# A minibinder against a Bacillus response regulator aspartate phosphatase

The surface covered by the binder was largely helical, with leucine and valine side chains lying among lysines, an aspartate and a group of aromatic rings. It belonged to a response regulator aspartate phosphatase from the Bacillus subtilis group, and the sequence used may represent a single domain. All structures and binding changes described here were computed, and none was measured.

Target sequence: MLAFNEGKQENPQKAKEFYDKSKQRALKCNDKIVLAKLKMVKGLYLSNDLDLVRETFQFFEETSMYPDMEWYGVYVGDYLSTKNELKGANEFYRKAIDARIKIQRGELLHEI

Starting binder, 76 residues: GLDMSFEEFLENNPDYIQEALRRLREAFYAAVEREFEELGELSEEERDRILQRIGMELMLEQVEEIEEERRRRAAA

This is the structural model for those sequences.
């Protein structure tokens, strides 16, 4: 695997640090997390099965993955809006808002 | 053949699924490496957005492959 080109980045040290950080993140990805996301993608795009999507969001909540809940909540909400499924869209927009609130509360509790 | 759900297929075919996840991780590494070499300097926020986009695209491809294999085995 190649490090990012410093000519396109700030300097060789920062490019190496980004590469190392990205690799550590990928290597630490839990199989359970990836499987939960695959179920969501299948439910959303291939089978119109929102129960699979809700299972993934339940998993995110149980594991406190609030940034993922925020991002995917908006993403799913937008997708369902394009399908004119507005009740479903609102459900997932609310999940994203709730996740954002928990992120902000966590930031305040950390006191920095 | 026996028709099982997507979730049941994931649970009942661990060797196939482990290999699928290994390939997904390798594809993610390769896509990240290619994308950032060509984009130049990126903010942390932009890097995170690109990682999420790459991940979603690759996961969709993987789900389609798994569904095709599931259907192929059900037809056999």
């Amino acid at each position: 695997m190649l490090a990012f080109n410093e000519g396109k980045q700030e300097n060789p040290q920062k490019a190496k640090e980004f590469y190392d950080k990205s690799k550590q993140r990928a290597l630490k990805c839990n199989d359970k997390i990836v499987l939960a996301k695959l179920k969501m993608v299948k439910g959303l795009y291939l089978s119109n099965d929102l129960d699979l999507v809700r299972e993934t969001f339940q998993f995110f909540e149980e594991t406190s993955m609030y940034p993922d809940m925020e991002w995917y909540g908006v993403y799913v909400g937008d997708y369902l809006s394009t399908k004119n499924e507005l009740k479903g869209a609102n459900e997932f927009y609310r999940k994203a808002i709730d996740a954002r609130i928990k992120i902000q509360r966590g930031e305040l509790l950390h006191e920095i | 053949g026996l028709d099982m759900s997507f979730e049941e297929f994931l649970e009942n075919n661990p060797d196939y699924i482990q290999e699928a996840l290994r390939r997904l991780r390798e594809a993610f590494y390769a896509a990240v490496e290619r994308e950032f070499e060509e984009l130049g300097e990126l903010s942390e926020e932009e890097r995170d957005r690109i990682l999420q986009r790459i991940g979603m695209e690759l996961m969709l491809e993987q789900v389609e492959e798994i569904e095709e294999e599931r259907r192929r085995r059900a037809a056999a």

The binder's first helix lay against target L35, K39 and K42. Its second met D31, V34 and L35, among other target residues, and its third ran along the target's K37 to L46 stretch and reached W71, Y72 and Y75. Each variant was made by substitution in the best binder so far, termed the parent.

## M59->L

M59, in the binder's third helix, rested on target K37, L38 and V41. Under M59->L, predicted affinity held about steady, and the parent was retained. Leucine kept the same partners, suggesting that either hydrophobic side chain served here, although the pose shifted and contacts with target F18, Y19 and A26 were lost.

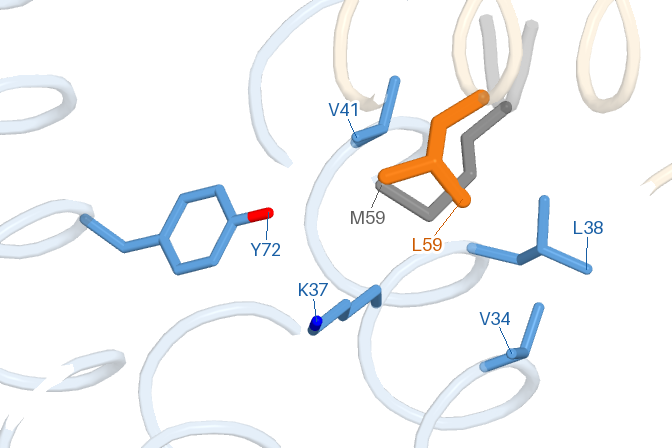
M59->L beside target K37, L38 and V41, with the old side chain gray, the new one orange and target residues blue. These views use one predicted model apiece and draw its polar contacts as dashes; the discussion ignores those that don't recur across predictions.

## Q52->F

Binder Q52, in the third helix, lay against target W71 and hydrogen-bonded to Y72. There was reason to expect stronger binding from Q52->F, and this variant became the parent. Phenylalanine contacted target W71, Y72 and Y75, and packing among these rings probably outweighed the lost hydrogen bond. As the pose shifted, binder D48 and R49 reached target W71 and binder M59 reached target Y72, while binder F28 left target A26.

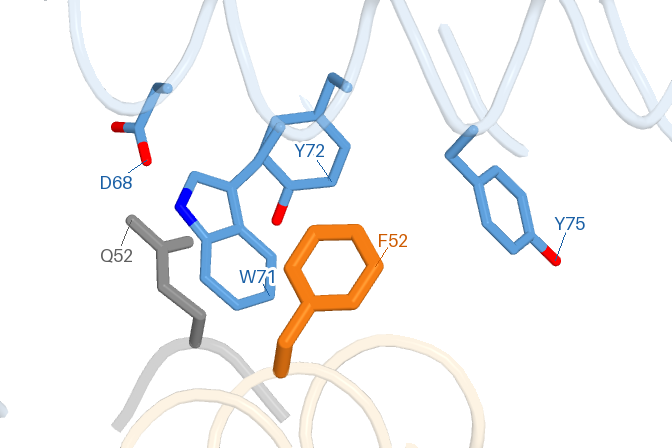
Q52->F with target D68, W71, Y72 and Y75.

## F28->V/F52->L

Binder F28, in the second helix, had no persistent target contact, whereas F52 sat on target W71, Y72 and Y75. When F28->V/F52->L was evaluated, it gave a far looser predicted binder than the parent. Leucine touched the same rings in a shifted pose, but binder M59 lost target Y72 and first-helix contacts thinned. Leucine may have covered the rings less well, or valine may have weakened the binder's own packing.

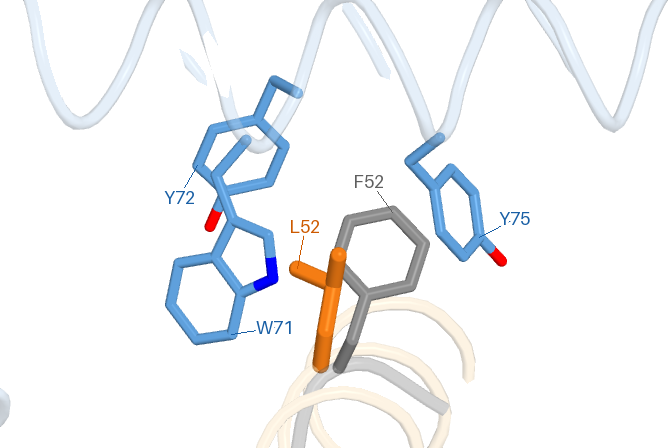
F52->L with target W71, Y72 and Y75, the parent laid onto the new pose.

## E7->Q/L21->R

Binder E7, in the first helix, touched target K39 and L52, and binder L21, in the second, touched target D31, V34 and L35. In the prediction, E7->Q/L21->R appeared highly detrimental to binding. No reliable pose emerged. A charged arginine against the target's valine and leucine was a plausible cause, though its effect was not isolated.

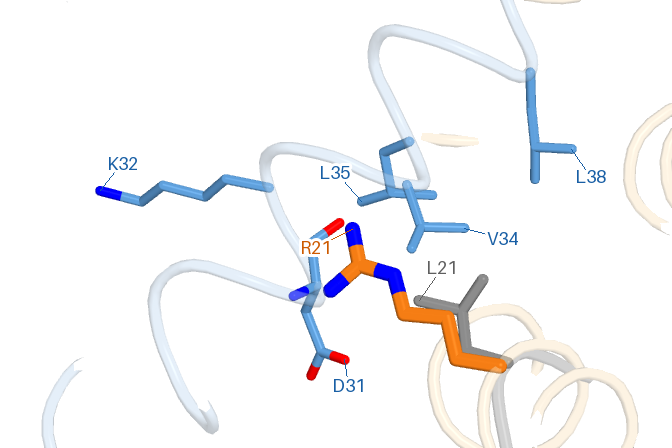
L21->R laid onto the parent's pose near target D31, V34 and L35.

## L60->H/E67->L

In the binder's third helix, L60 leaned on target V41 and Y45, while E67 only grazed target K42 and L46. Relative to the parent, modelled binding deteriorated sharply with L60->H/E67->L. The variant could not be placed with confidence. Polar histidine may have suited the hydrophobic patch poorly, and removing an acid near a lysine may have added to the cost.

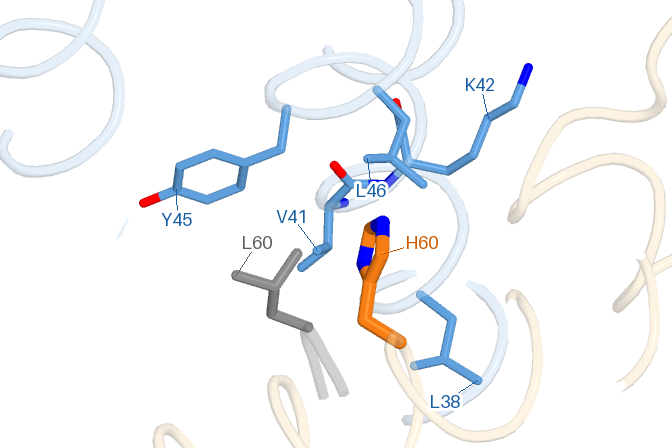
L60->H overlaid on the parent's pose beside target V41, Y45 and L46.

## R25->M/E67->R

Binder R25, in the second helix, formed a salt bridge with target D31, and binder E67 brushed target K42 and L46. Under R25->M/E67->R, predicted affinity fell steeply. No dependable pose was found. Either change could have been responsible, since methionine cannot form the bridge and arginine would bring positive charge near target K42.

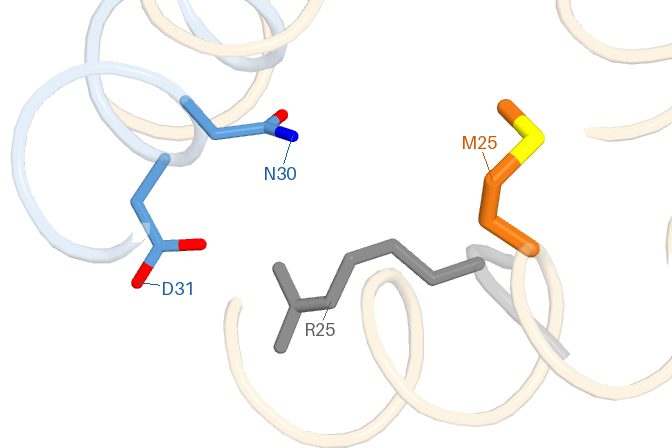
R25->M placed in the parent's pose beside target N30 and D31.

## Q62->F

Binder Q62, in the third helix, rested against target L38. Q62->F was expected to weaken binding. Phenylalanine made no lasting target contact, so its bulky ring apparently could not take over from glutamine. Binder E67 gained a salt bridge to target K42, but binder E7 and L10 lost target L52 and K39, respectively.

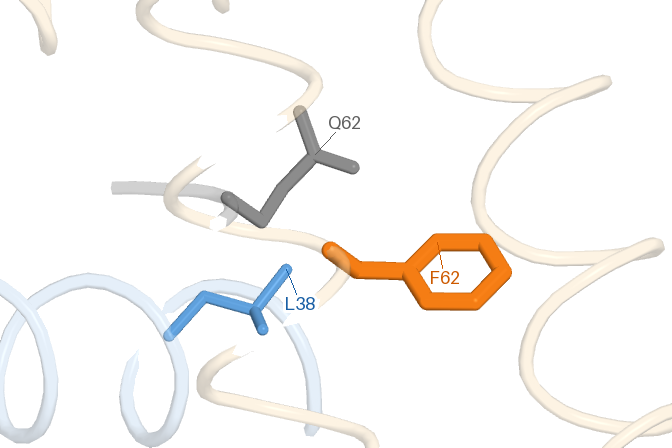
Q62->F with target L38.

## Q62->A

Alanine next replaced the same glutamine beside target L38. On evaluation, Q62->A gave a far looser predicted binder than the parent, and its pose was uncertain. Alanine was perhaps too short to reach the leucine. Together with the phenylalanine result, this suggested that glutamine's length, flexibility or polarity mattered.

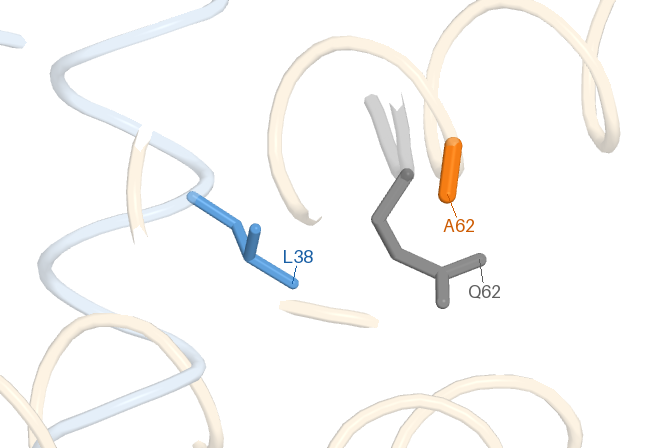
Q62->A superimposed on the parent's pose near target L38.

## L10->D/F52->L

Binder L10, in the first helix, contacted target L35 and K39, and binder F52 occupied the target's aromatic patch. L10->D/F52->L appeared severely detrimental to computed binding, and no credible pose resulted. Aspartate would put a charge against target L35, while leucine would remove ring-to-ring packing; the two possible costs could not be separated.

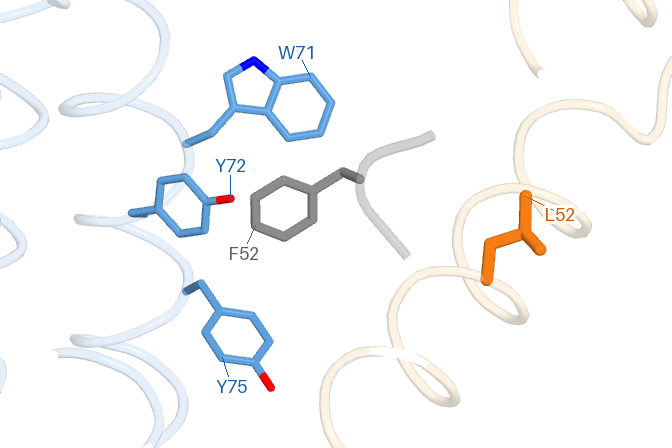
F52->L laid onto the parent's pose among target W71, Y72 and Y75.

## L21->F/F52->D

Binder L21 sat on target D31, V34 and L35, and binder F52 on target W71, Y72 and Y75. With L21->F/F52->D, predicted binding deteriorated greatly relative to the parent. The pose was unresolved. Burying aspartate among aromatic rings was probably costly, and the larger residue at binder position 21 may have crowded its site.

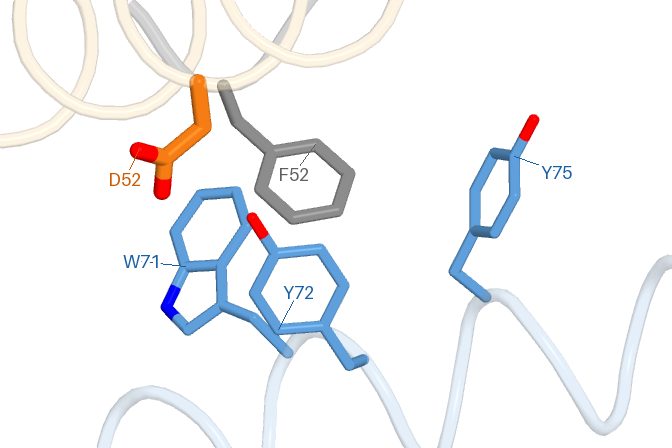
F52->D overlaid on the parent's pose with target W71, Y72 and Y75.

## E7->M/L60->I

Binder E7 touched target K39 and L52, and binder L60 touched target V41 and Y45. Under E7->M/L60->I, predicted affinity went up, and the variant became the parent. Methionine kept only target K39, while isoleucine kept both partners. In the shifted pose, binder D3 formed a salt bridge with target K42 and binder E67 settled on target L46, though binder F6 lost target K39 and binder L10 lost its contacts. Isoleucine's branching may have fitted the patch better, but neither substitution was tested alone.

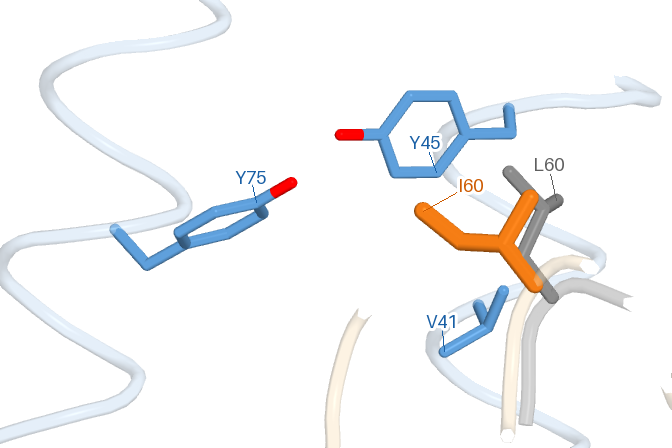
L60->I with target V41, Y45 and Y75.

## M59->L

In this parent, binder M59 contacted target K37, L38 and Y72. There was reason to expect much weaker binding from M59->L, for which no trustworthy pose was obtained. The same substitution had been neutral before methionine reached target Y72. Its long, flexible chain may therefore have become important only once the binder had shifted.

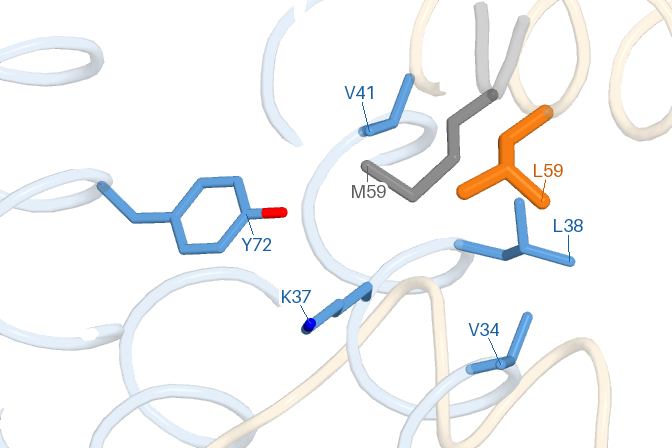
M59->L placed in the parent's pose near target K37, L38 and Y72.

## L21->A/I66->S

Binder L21 covered target D31, V34 and L35, while I66, in the binder's third helix, skimmed target L38. Evaluation of L21->A/I66->S predicted a far looser binder than the parent. It adopted a different pose, with alanine on target D78 and serine just reaching target K37. Trimming these hydrophobic side chains probably removed an anchor for the earlier arrangement.

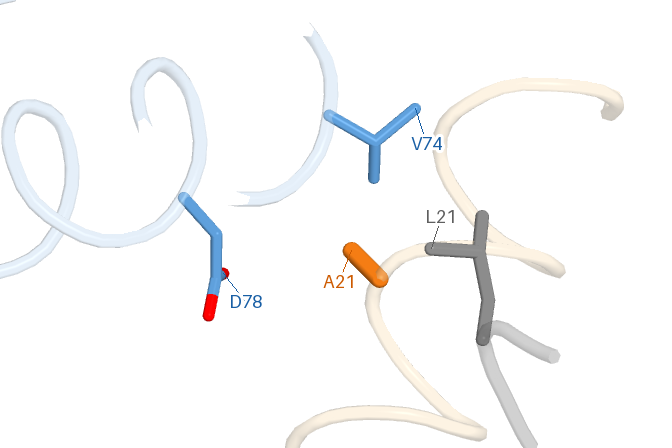
L21->A with target V74 and D78, the parent laid onto the new pose.

## F6->D/L21->Y

Binder F6, in the first helix, lay along target K42, and binder L21 against target D31, V34 and L35. F6->D/L21->Y appeared very detrimental to modelled binding, leaving no reliable pose. Aspartate may have sacrificed packing on the lysine's hydrocarbon stem, and tyrosine may have been too large for the leucine's site.

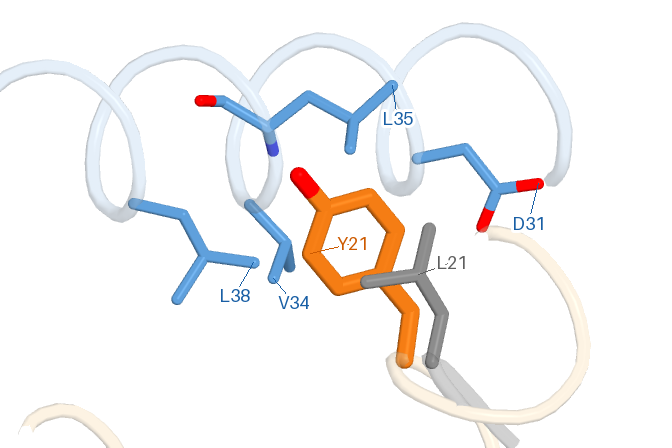
L21->Y superimposed on the parent's pose near target D31, V34, L35 and L38.

## D48->I/M59->D

In the binder's third helix, D48 touched target W71, and M59 touched target K37, L38 and Y72. Relative to the parent, predicted binding was far poorer with D48->I/M59->D. No pose could be assigned confidently. A short, charged aspartate seemed unlikely to replace methionine's packing, even near a lysine, although isoleucine may also have contributed.

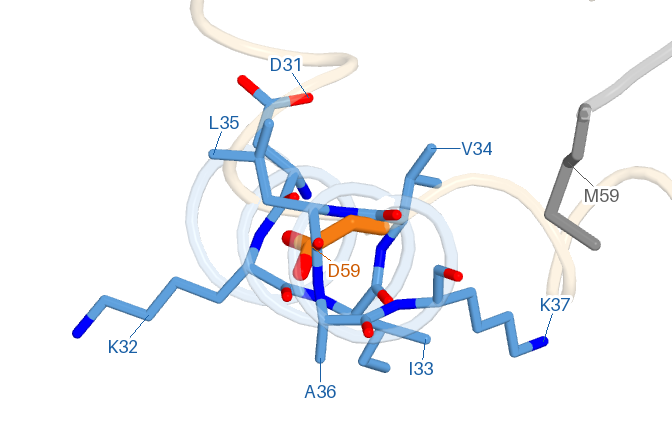
M59->D laid onto the parent's pose with target residues D31 to K37.

## F6->N/I17->V

Binder F6 rested on target K42, and I17, in the binder's second helix, lightly touched target L35. Under F6->N/I17->V, computed affinity dropped sharply, and the binder's placement was uncertain. Both substitutions removed nonpolar surface, which may have supported the interface or the binder's own fold.

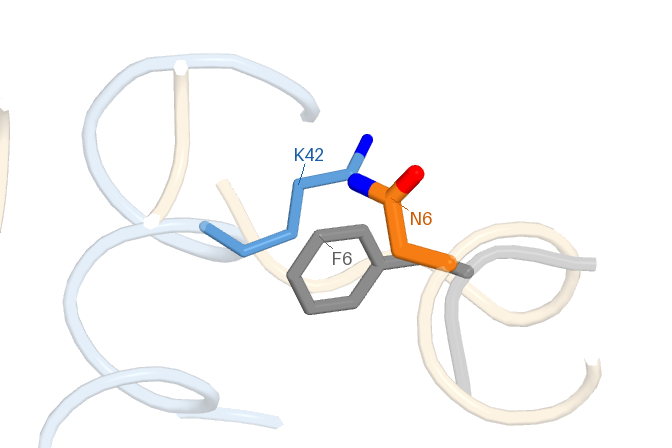
F6->N overlaid on the parent's pose beside target K42.

## M7->E/E64->R

Binder M7 touched target K39, while E64, in the binder's third helix, had no persistent partner on the target. M7->E/E64->R was expected to strengthen binding, and both substitutions were kept. The restored glutamate contacted target L52, binder L10 regained target L35 and K39, and binder D3 lost its salt bridge. Arginine made no lasting target contact, so the contacts did not explain any part it played. The reversion hinted that the earlier gain had owed more to L60->I than to E7->M, without proving it.

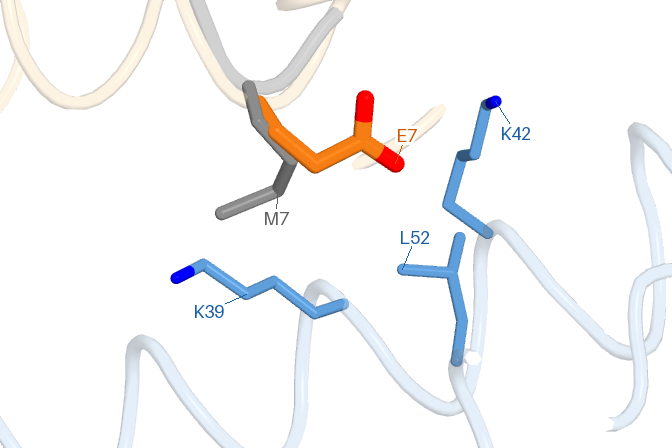
M7->E with target K39, K42 and L52.

## Q52->F/L60->I/E64->R

The best design carried these three net substitutions and was predicted to bind far better than the start, with a confidently modelled interface. Its F28 also lay against target loop residues E111 and I112, and its Y29 hydrogen-bonded to target E111.

Final binder: GLDMSFEEFLENNPDYIQEALRRLREAFYAAVEREFEELGELSEEERDRILFRIGMELMIEQVREIEEERRRRAAA

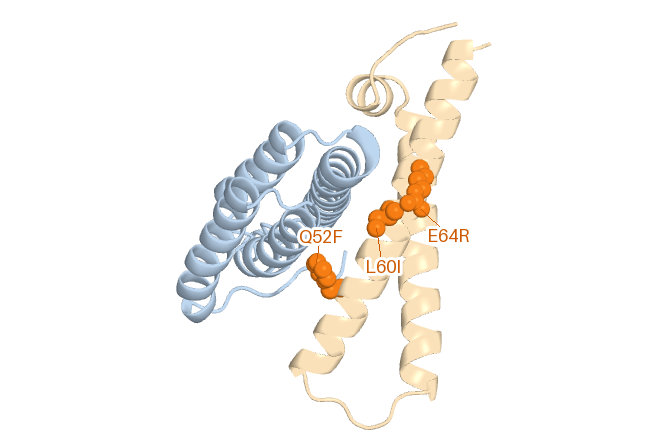
The final complex, with the target pale blue, the binder pale orange and the side chains from Q52->F/L60->I/E64->R as orange spheres.

The predictions favored an interface carried largely by the binder's third helix. The clearest preference was for aromatic F52 against target W71, Y72 and Y75. Single substitutions also supported flexible M59 between target L38 and Y72, and Q62 beside target L38. Paired substitutions pointed less directly to aliphatic I60 on target V41 and Y45, medium-sized L21 on target V34 and L35, hydrophobic F6 and L10 along the target's lysines, and basic R25 opposite target D31. Binder E7 and R64 were favored as a pair. The predictions argued against putting charge at the hydrophobic positions, shrinking or enlarging binder L21, and assuming that a substitution tolerated in one pose would be tolerated in another.